# Fitting a minibinder to a phosphopantetheinyl transferase domain

An exposed β-strand edge offers backbone hydrogen bonds to almost any partner, while a greasy helix rewards side chains of the right shape. This site, on a 4'-phosphopantetheinyl transferase domain-containing protein from Streptomycetaceae, presented both, and a 63-residue minibinder had to satisfy them together. Every structure and binding outcome here came from prediction, and none was measured.

Target sequence: MLLDAAERRRARAFDRPQDRLRYVAAHTALRLVLCAGTGVAPRHVALIRQPCPVCGGPHGSPALADGPPYFSLAYSQDLCLIALARTPVGVDLERVPPPEAVASLTTTLHPREQSELDRLPGHERALAFTRAWVRKEAWLKGIGTGLTRGLSTDYVGTGAGTAAQPAGWTITDVTVDPTRAAAIAVRDG

Starting binder: MKVKVEIDTEKDELSFFRFKNGVEVFLFRVDLASFDGDIEKLQKAIEKLFGKEDLEEVRKEFQ

Structure prediction before any mutation:
């Protein structure tokens, strides 16, 4: 069994067998990639939990205590993305929400991003919002602090072109499908 | 390395991809029905199917 005790507990907590198998498959792939990157046997790779960005508790994203390699995971229903890098990395993947949910969340973004969204036709706003959201979340996951940084603090942009890059970081959109947005953030090296 | 794992609920399949130079490249697929929920069988299948070349690329990158 490649998964550790915490991973096995998490797998058992899924109600649907498909969700459980997806989790097991993603973590198996993760451990194989980490074995190749660390030289540690897959079942012996020690995963820790980063502080939760909301409450600071020990239930945030899985990580290695020390890198390189650095990794990040993101799940959205039937998809999982795994990123591995030589420097700190974050990945985020989100389904485009219904328009009514977007309106309530837009005020959390940078004022320039809010203005960009206000100028878009309604049918384009949800994807543009989600694009900015995943860029920010990927970057915040990459910096990996126990401190929360507001989504309104830094501008990354809502447009389909190249994201605005925070100093020292490169954010790249990852194309998955039209119902989702995804991004990866990697610290410059 | 970036890896994507995707479930197809109509076909009951898991598909694995990686990205090379920004391009999505198919690695392998497993039929979930053939495992009947057996986690250990699924893990062993993934170990066999995950290509040594792709994992060796990771090893070389981090040496």
């Amino acid at each position: 069994m490649l998964l550790d005790a915490a991973e096995r507990r998490r797998a058992r907590a899924f109600d649907r067998p498909q969700d459980r198998l997806r989790y097991v498959a993603a973590h198996t792939a993760l451990r194989l990639v980490l074995c190749a990157g660390t030289g540690v046997a897959p079942r012996h790779v020690a995963l820790i939990r980063q502080p939760c960005p909301v409450c600071g508790g020990p239930h945030g994203s899985p990580a290695l205590a020390d890198g390189p390699p650095y990794f990040s995971l993101a799940y959205s229903q039937d998809l999982c993305l795994i990123a591995l890098a030589r420097t700190p990395v974050g990945v985020d993947l989100e389904r485009v929400p219904p328009p009514e949910a977007v309106a309530s969340l837009t005020t959390t973004l940078h004022p320039r991003e809010q203005s960009e969204l206000d100028r878009l036709p309604g049918h384009e706003r949800a994807l543009a919002f989600t694009r900015a959201w995943v860029r920010k979340e990927a970057w915040l996951k990459g910096i990996g602090t126990g401190l929360t940084r507001g989504l309104s603090t830094d501008y990354v942009g809502t447009g389909a072109g190249t994201a605005a890059q925070p100093a020292g970081w490169t954010i790249t959109d990852v194309t998955v499908d039209p119902t989702r947005a995804a991004a990866i953030a990697v610290r410059d090296g | 390395m970036k890896v994507k794992v995707e479930i197809d609920t109509e076909k009951d399949e898991l598909s694995f991809f990686r990205f090379k130079n920004g391009v999505e490249v198919f690695l392998f697929r497993v039929d979930l029905a053939s495992f009947d929920g057996d986690i250990e069988k699924l893990q062993k299948a993934i170990e066999k199917l995950f290509g040594k070349e792709d994992l060796e690329e990771v090893r070389k990158e981090f040496q």

Initially, the binder's first strand paired with the target strand running from Asp78 to Leu84. Its two helices covered the target helix bearing Leu21, Ala25, Ala29, Leu32, Val33 and Ala36. A script chose the substitutions, applying each set to the running best.

## Step 1: F50L, L55F, R59A

This variant was predicted to bind more loosely than the starting design. Leu50 kept the contacts of Phe50 with target Ala29 and Leu32, and position 59 stayed marginal. In the second helix, however, Leu55 had rested on target Leu32 and Val33, whereas Phe55 only grazed Val33, and the binder shifted. The ring may have fitted poorly, though it was not tested alone.

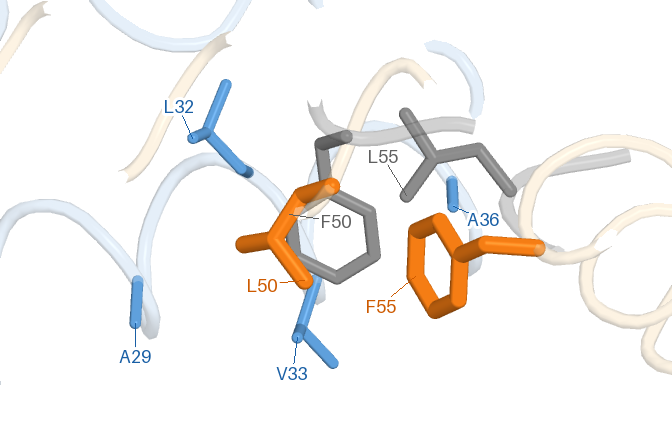
F50L and L55F beside target Ala29, Leu32, Val33 and Ala36, with old side chains gray, new ones orange and target residues blue. Each close-up shows one of several predicted models, with close polar atoms joined by dashes; the text goes by what most predictions agree on, which may be fewer bonds.

## Step 2: E6Q, L14A, F62L

All told, the modelled variant bound about as well as the start, which remained the running best. Gln6 removed a negative charge near target Asp78, and Ala14 gave up only glancing contacts. Near the binder's C-terminus, Leu62 kept most of the phenylalanine's neighbours but lost target Pro68. Small gains and losses may have cancelled.

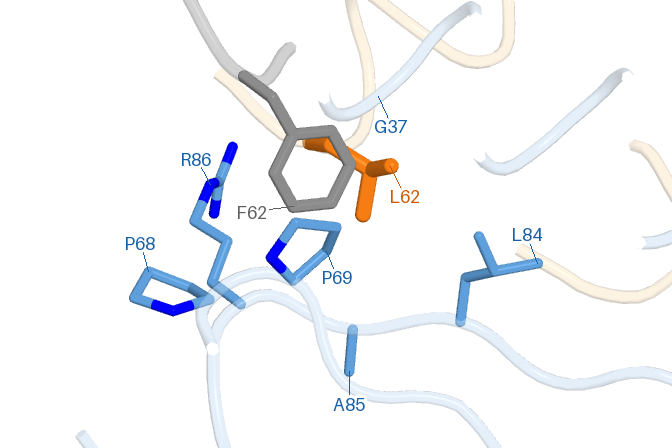
F62L with target Gly37, Pro68, Pro69, Leu84, Ala85 and Arg86.

## Step 3: M1E, L14F, L42K, F62I

With these substitutions, predicted binding appeared unaffected, and none was kept. The binder docked differently: Glu1 lost the backbone bond to target Leu84, Phe14 and Ile62 found no steady partner, and Lys42 met target Leu21 as the leucine had. These contacts do not explain the even result.

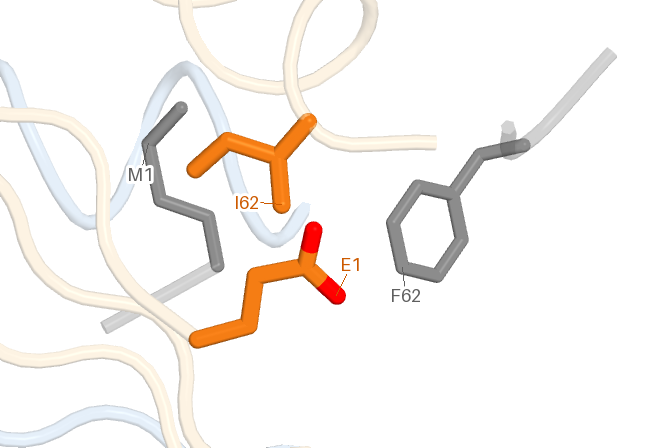
F62I and M1E, with the old binder laid onto the new pose.

## Step 4: M1L, I7V, T9I, D12N

According to the model, this set left binding about the same, and it was not retained. The first strand slid two residues along: Val7 now paired with target Cys80, and Ile9 took over the bond to Asp78. Leu1 traded its bond to target Leu84 for packing on Ala83 and Ile184, while Asn12 stayed free. Backbone bonds need no particular side chain, which may explain why another register served equally well.

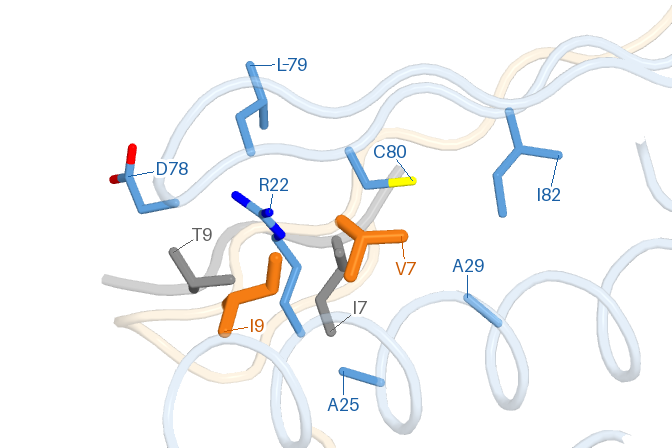
I7V and T9I near target Arg22, Ala25, Asp78 and Cys80, with the old binder laid onto the new pose.

## Step 5: F19L, E40H, F50L, F62L

The predicted interaction kept the strength of the running best without displacing it. Position 19 moved from target Val174 to Thr172, Leu50 preserved its packing, and His40 and Leu62 had no steady contacts. More strikingly, the first strand lost its bonds to target Ile82 and Leu84, and Glu24 of the third strand paired with Leu84. Apparently either strand could occupy this edge.

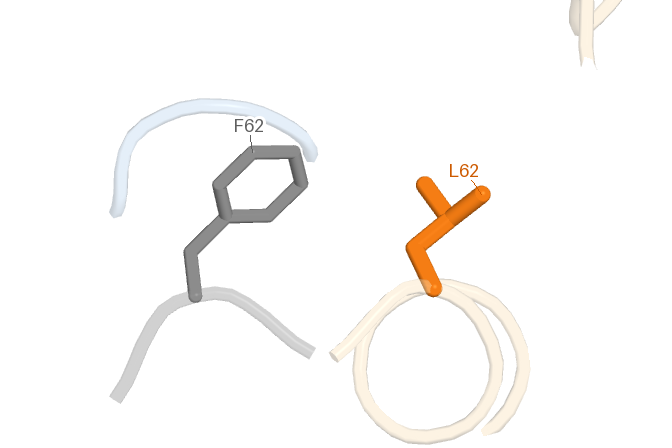
F62L, with the old binder laid onto the new pose.

## Step 6: I7N, L14Q, L42R, V58N

This design was expected to bind more loosely and was dropped. Ile7 had packed against target Gln18 and Asp78, and Val58 against Val33, Ala36 and Leu84. In a different pose, neither asparagine held a contact, nor did Gln14, although Arg42 reached target Leu21 and Ala25. Burying polar groups is costly, so these hydrophobic positions plausibly suited asparagine poorly.

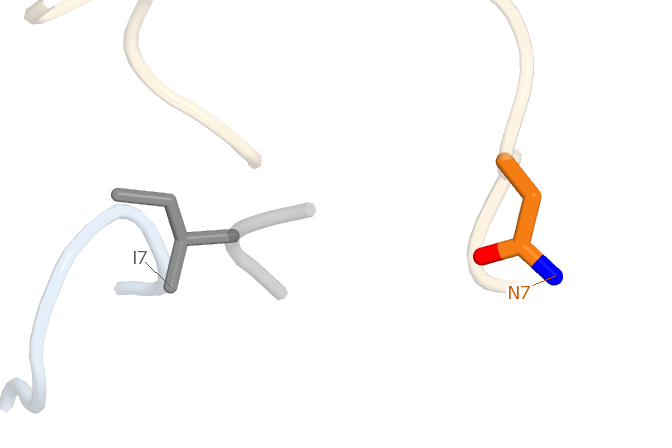
I7N, with the old binder laid onto the new pose.

## Step 7: V30L

On balance, V30L was predicted to bind more strongly, and it became the running best. Neither side chain at this loop position touched the target steadily. Elsewhere, binder Leu55 gained target Ala36 while Phe50 lost Ala29. The extra carbon may have adjusted the binder's own packing, but the contacts offer no clear explanation.

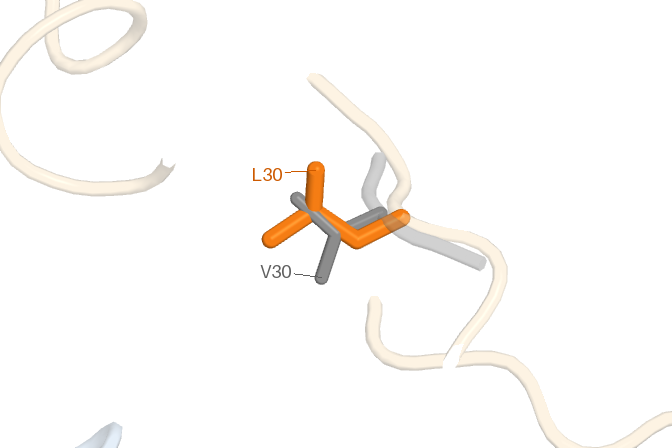
Close-up of V30L in the binder.

## Step 8: E6K, F16L, E40R, R59F

In the presence of these substitutions, modelled binding appeared diminished, and they were discarded. Phe59 packed on target Ala36, which the arginine had only brushed. But the pose changed, and Lys6, Leu16 and Arg40 lost their predecessors' contacts with target Leu79, Ala25 and Ala29, and Met1, respectively. Even a positive Lys6 formed no salt bridge with target Asp78.

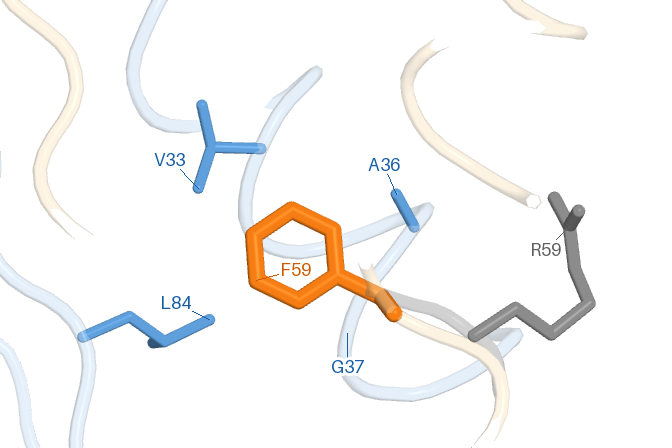
R59F with target Val33, Ala36, Gly37 and Leu84.

## Step 9: E40T, R59L, F62V

The structural model indicated a large decrease in binding, so the running best stood. No reliable pose emerged. Glu40 had touched target Met1 and Arg59 had skimmed Ala36, while Phe62 had spanned a patch from Gly37 to Pro69 and Arg86. Valine may be too short there, but other variants had lost that contact without penalty, so the cause remained uncertain.

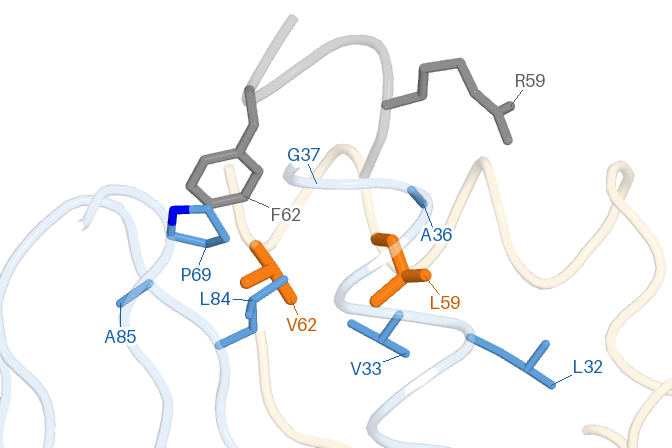
F62V and R59L near target Ala36, Gly37, Pro69 and Leu84, with the variant laid onto the earlier pose.

## Step 10: L55I

The L55I interaction was predicted to lose a great deal of strength, and leucine stayed. Ile55 still touched target Leu32 and Ala36 but missed Val33. Binder Gln43 also lost target Thr28, and Phe62 lost Pro68. Isoleucine has leucine's atoms but branches nearer the backbone and is less favorable in helices, so shape probably mattered beyond greasiness.

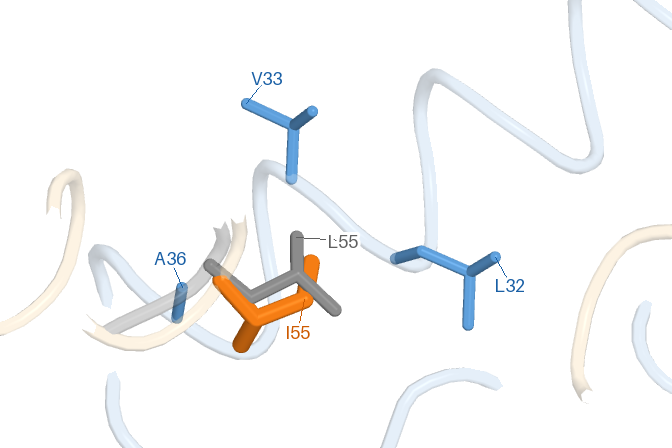
L55I with target Leu32, Val33 and Ala36.

## Step 11: K4R, F16V, Q43R, E61A

This variant was predicted to be far looser and was set aside. It could not be placed with confidence. All the replaced residues had made contacts: Lys4 with target Leu79 and Leu81, Phe16 with Ala25 and Ala29, Gln43 with the N-terminus, Val24 and Thr28, and Glu61 with Arg86. No single change could be blamed.

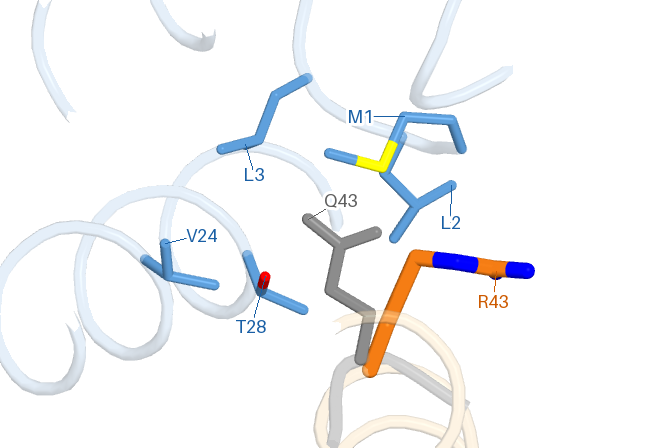
Q43R near target Met1, Leu2, Val24 and Thr28, with the variant laid onto the earlier pose.

## Step 12: D12N, E24L, Q43E

Taken together, these substitutions gave stronger predicted binding and joined V30L in the running best. Asn12 remained out of contact, and Glu43 retained only target Met1. The larger change was in the sheet. Leu24, whose predecessor had brushed target Thr175 and Val176, paired with Leu84, while the binder's N-terminus moved over to pair with target Asp173.

The binder now engaged two target strands, a plausible source of the gain. Leucine suits strands better than glutamate does, but Glu24 had made the same bond in step 5, and no substitution was isolated here.

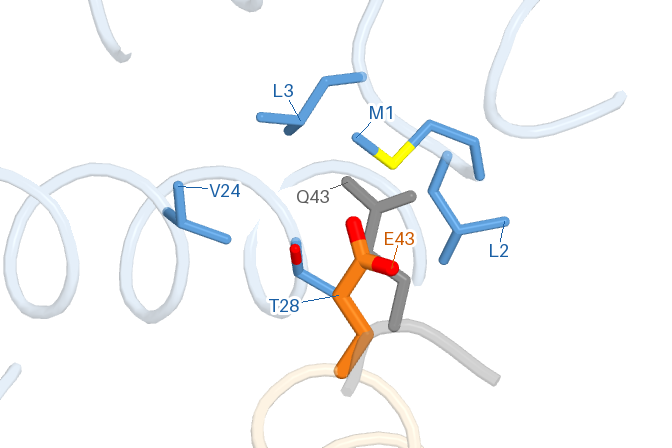
Q43E with target Met1, Leu2, Leu3, Val24 and Thr28.

## Step 13: K2Y, V5I, F28M, E43I

With this set, predicted binding was greatly diminished, and it was rejected. The first strand returned to the original edge: Ile5 paired with target Cys80 instead of Thr175, and Tyr2 exchanged a hydrogen bond to Ala160 for packing around Ile184. Met28 lost the phenylalanine's hold on target Ala29 and Cys80, while Ile43 moved from target Met1 to Leu3 and Val24. The new packing apparently could not replace the two-strand arrangement.

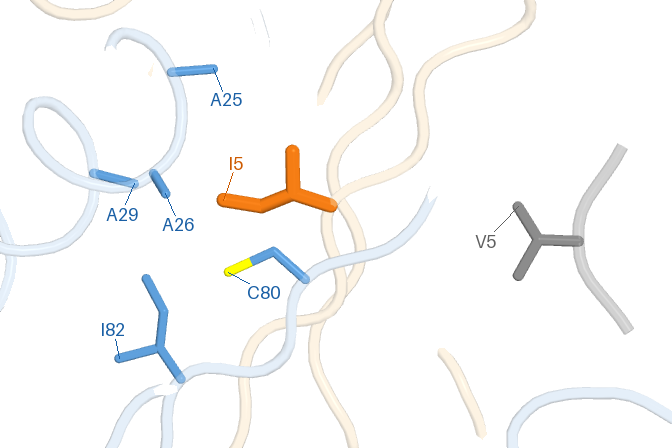
V5I near target Ala25, Ala26 and Cys80, with the old binder laid onto the new pose.

## Step 14: K20D, L32Y, L42A, I46V

According to the model, these changes increased binding, and all were carried forward. In a binder loop, Tyr32 kept the leucine's contacts with target Leu21 and Arg22 and added Ala25 and Asp78. Its ring and hydroxyl seemed suited to this partly greasy, partly charged spot.

In the first helix, Ala42 gave up most of its packing, while binder Phe35 gained target Leu21 and Glu43 gained Val24. Val46 preserved its contacts, and Asp20 had none. Shrinking position 42 may have made room for the aromatic rings, although the credit belonged to the whole set.

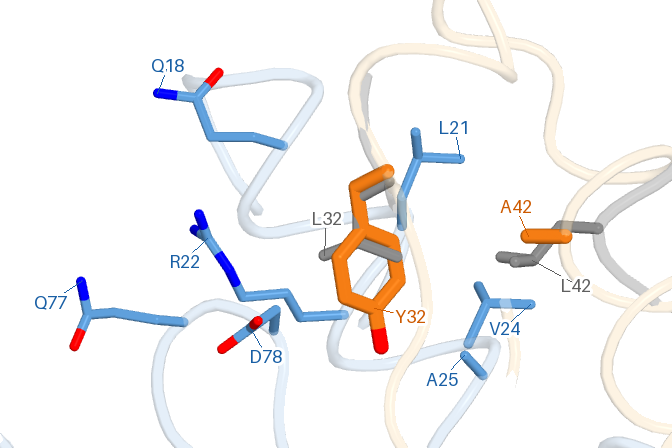
L32Y and L42A with target Leu21, Arg22, Val24, Ala25 and Asp78.

## Step 15: V23I, D38Q, A42L, L55K

The computed interaction lost much of its strength, leaving the running best unchanged. In a different pose, Ile23 lost target Val186, Gln38 touched nothing steadily, and Leu42 landed on target Leu32. Lys55 abandoned target Val33 and Ala36. A charge probably suited that nonpolar patch poorly, though the other changes may have contributed.

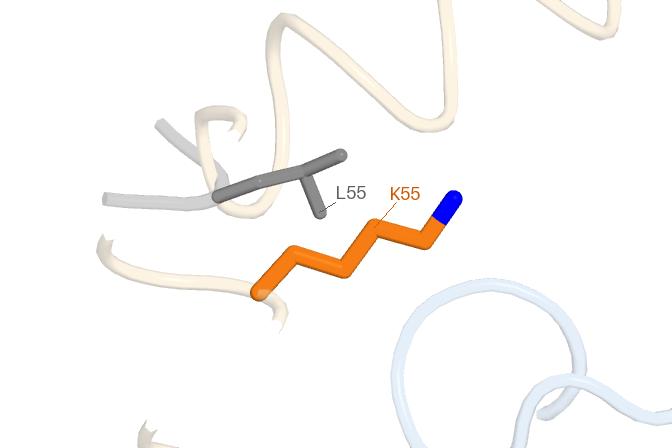
L55K, with the old binder laid onto the new pose.

## Step 16: V25I, F26Y, Y32R, E43D

This variant was likely far looser, by prediction, and was not kept. Ile25 stayed on target Ile184, and Asp43 left Val24 but hydrogen-bonded to the backbone of target Met1 and Leu2. Tyr26 kept its backbone pairing but lost target Val33, Arg32 lost all the tyrosine's contacts, and binder Val3 released target Asp173. The new polar bonds apparently did not repay these losses.

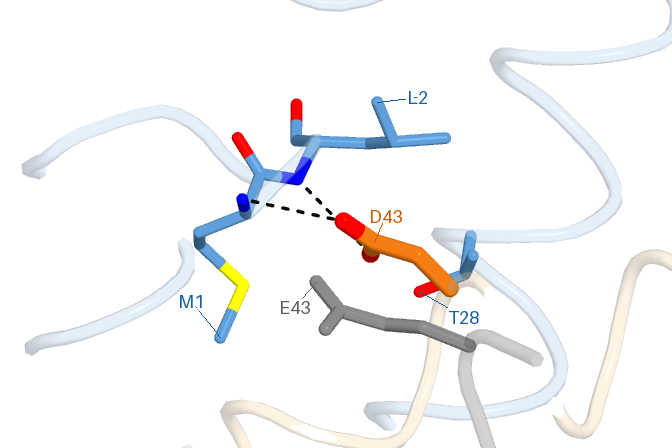
E43D near target Met1, Leu2 and Thr28, with the old binder laid onto the new pose.

## What this target wants from a binder

The best design came from step 14 and carried D12N, K20D, E24L, V30L, L32Y, L42A, Q43E and I46V. It had a confidently modelled interface and was predicted to bind far better than the start.

Final binder: MKVKVEIDTEKNELSFFRFDNGVLVFLFRLDYASFDGDIEKAEKAVEKLFGKEDLEEVRKEFQ

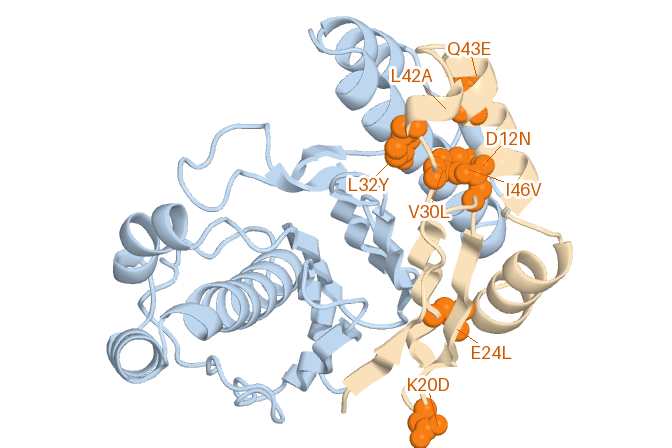
The final complex, with the target pale blue, the binder pale orange and side chains that differ from the start as orange spheres.

The predictions favored pairing with two target strands. Binder Leu24, Phe26, Phe28 and Leu30 made backbone bonds to target Leu84, Ile82, Cys80 and Asp78, while Val3 and Val5 paired with target Asp173 and Thr175. Hydrophobic side chains lined this seam, and binder Arg29 added a salt bridge to target Asp78.

Along the target helix, they favored nonpolar side chains of the right shape: aromatics at binder positions 26, 28 and 50, valine at 46, and tyrosine at 32 together with alanine at 42. Phe62 covered the patch around target Pro69, although leucine was tolerated in the earlier pose.

The clearest preference was for leucine at binder position 55, against target Val33 and Ala36. Every variant replacing it lost that valine contact or nearly so and was predicted to bind worse, even with isoleucine alone. More tentatively, the predictions argued against polar replacements at hydrophobic contacts such as position 58, and against changes that pulled the first strand away from target Asp173.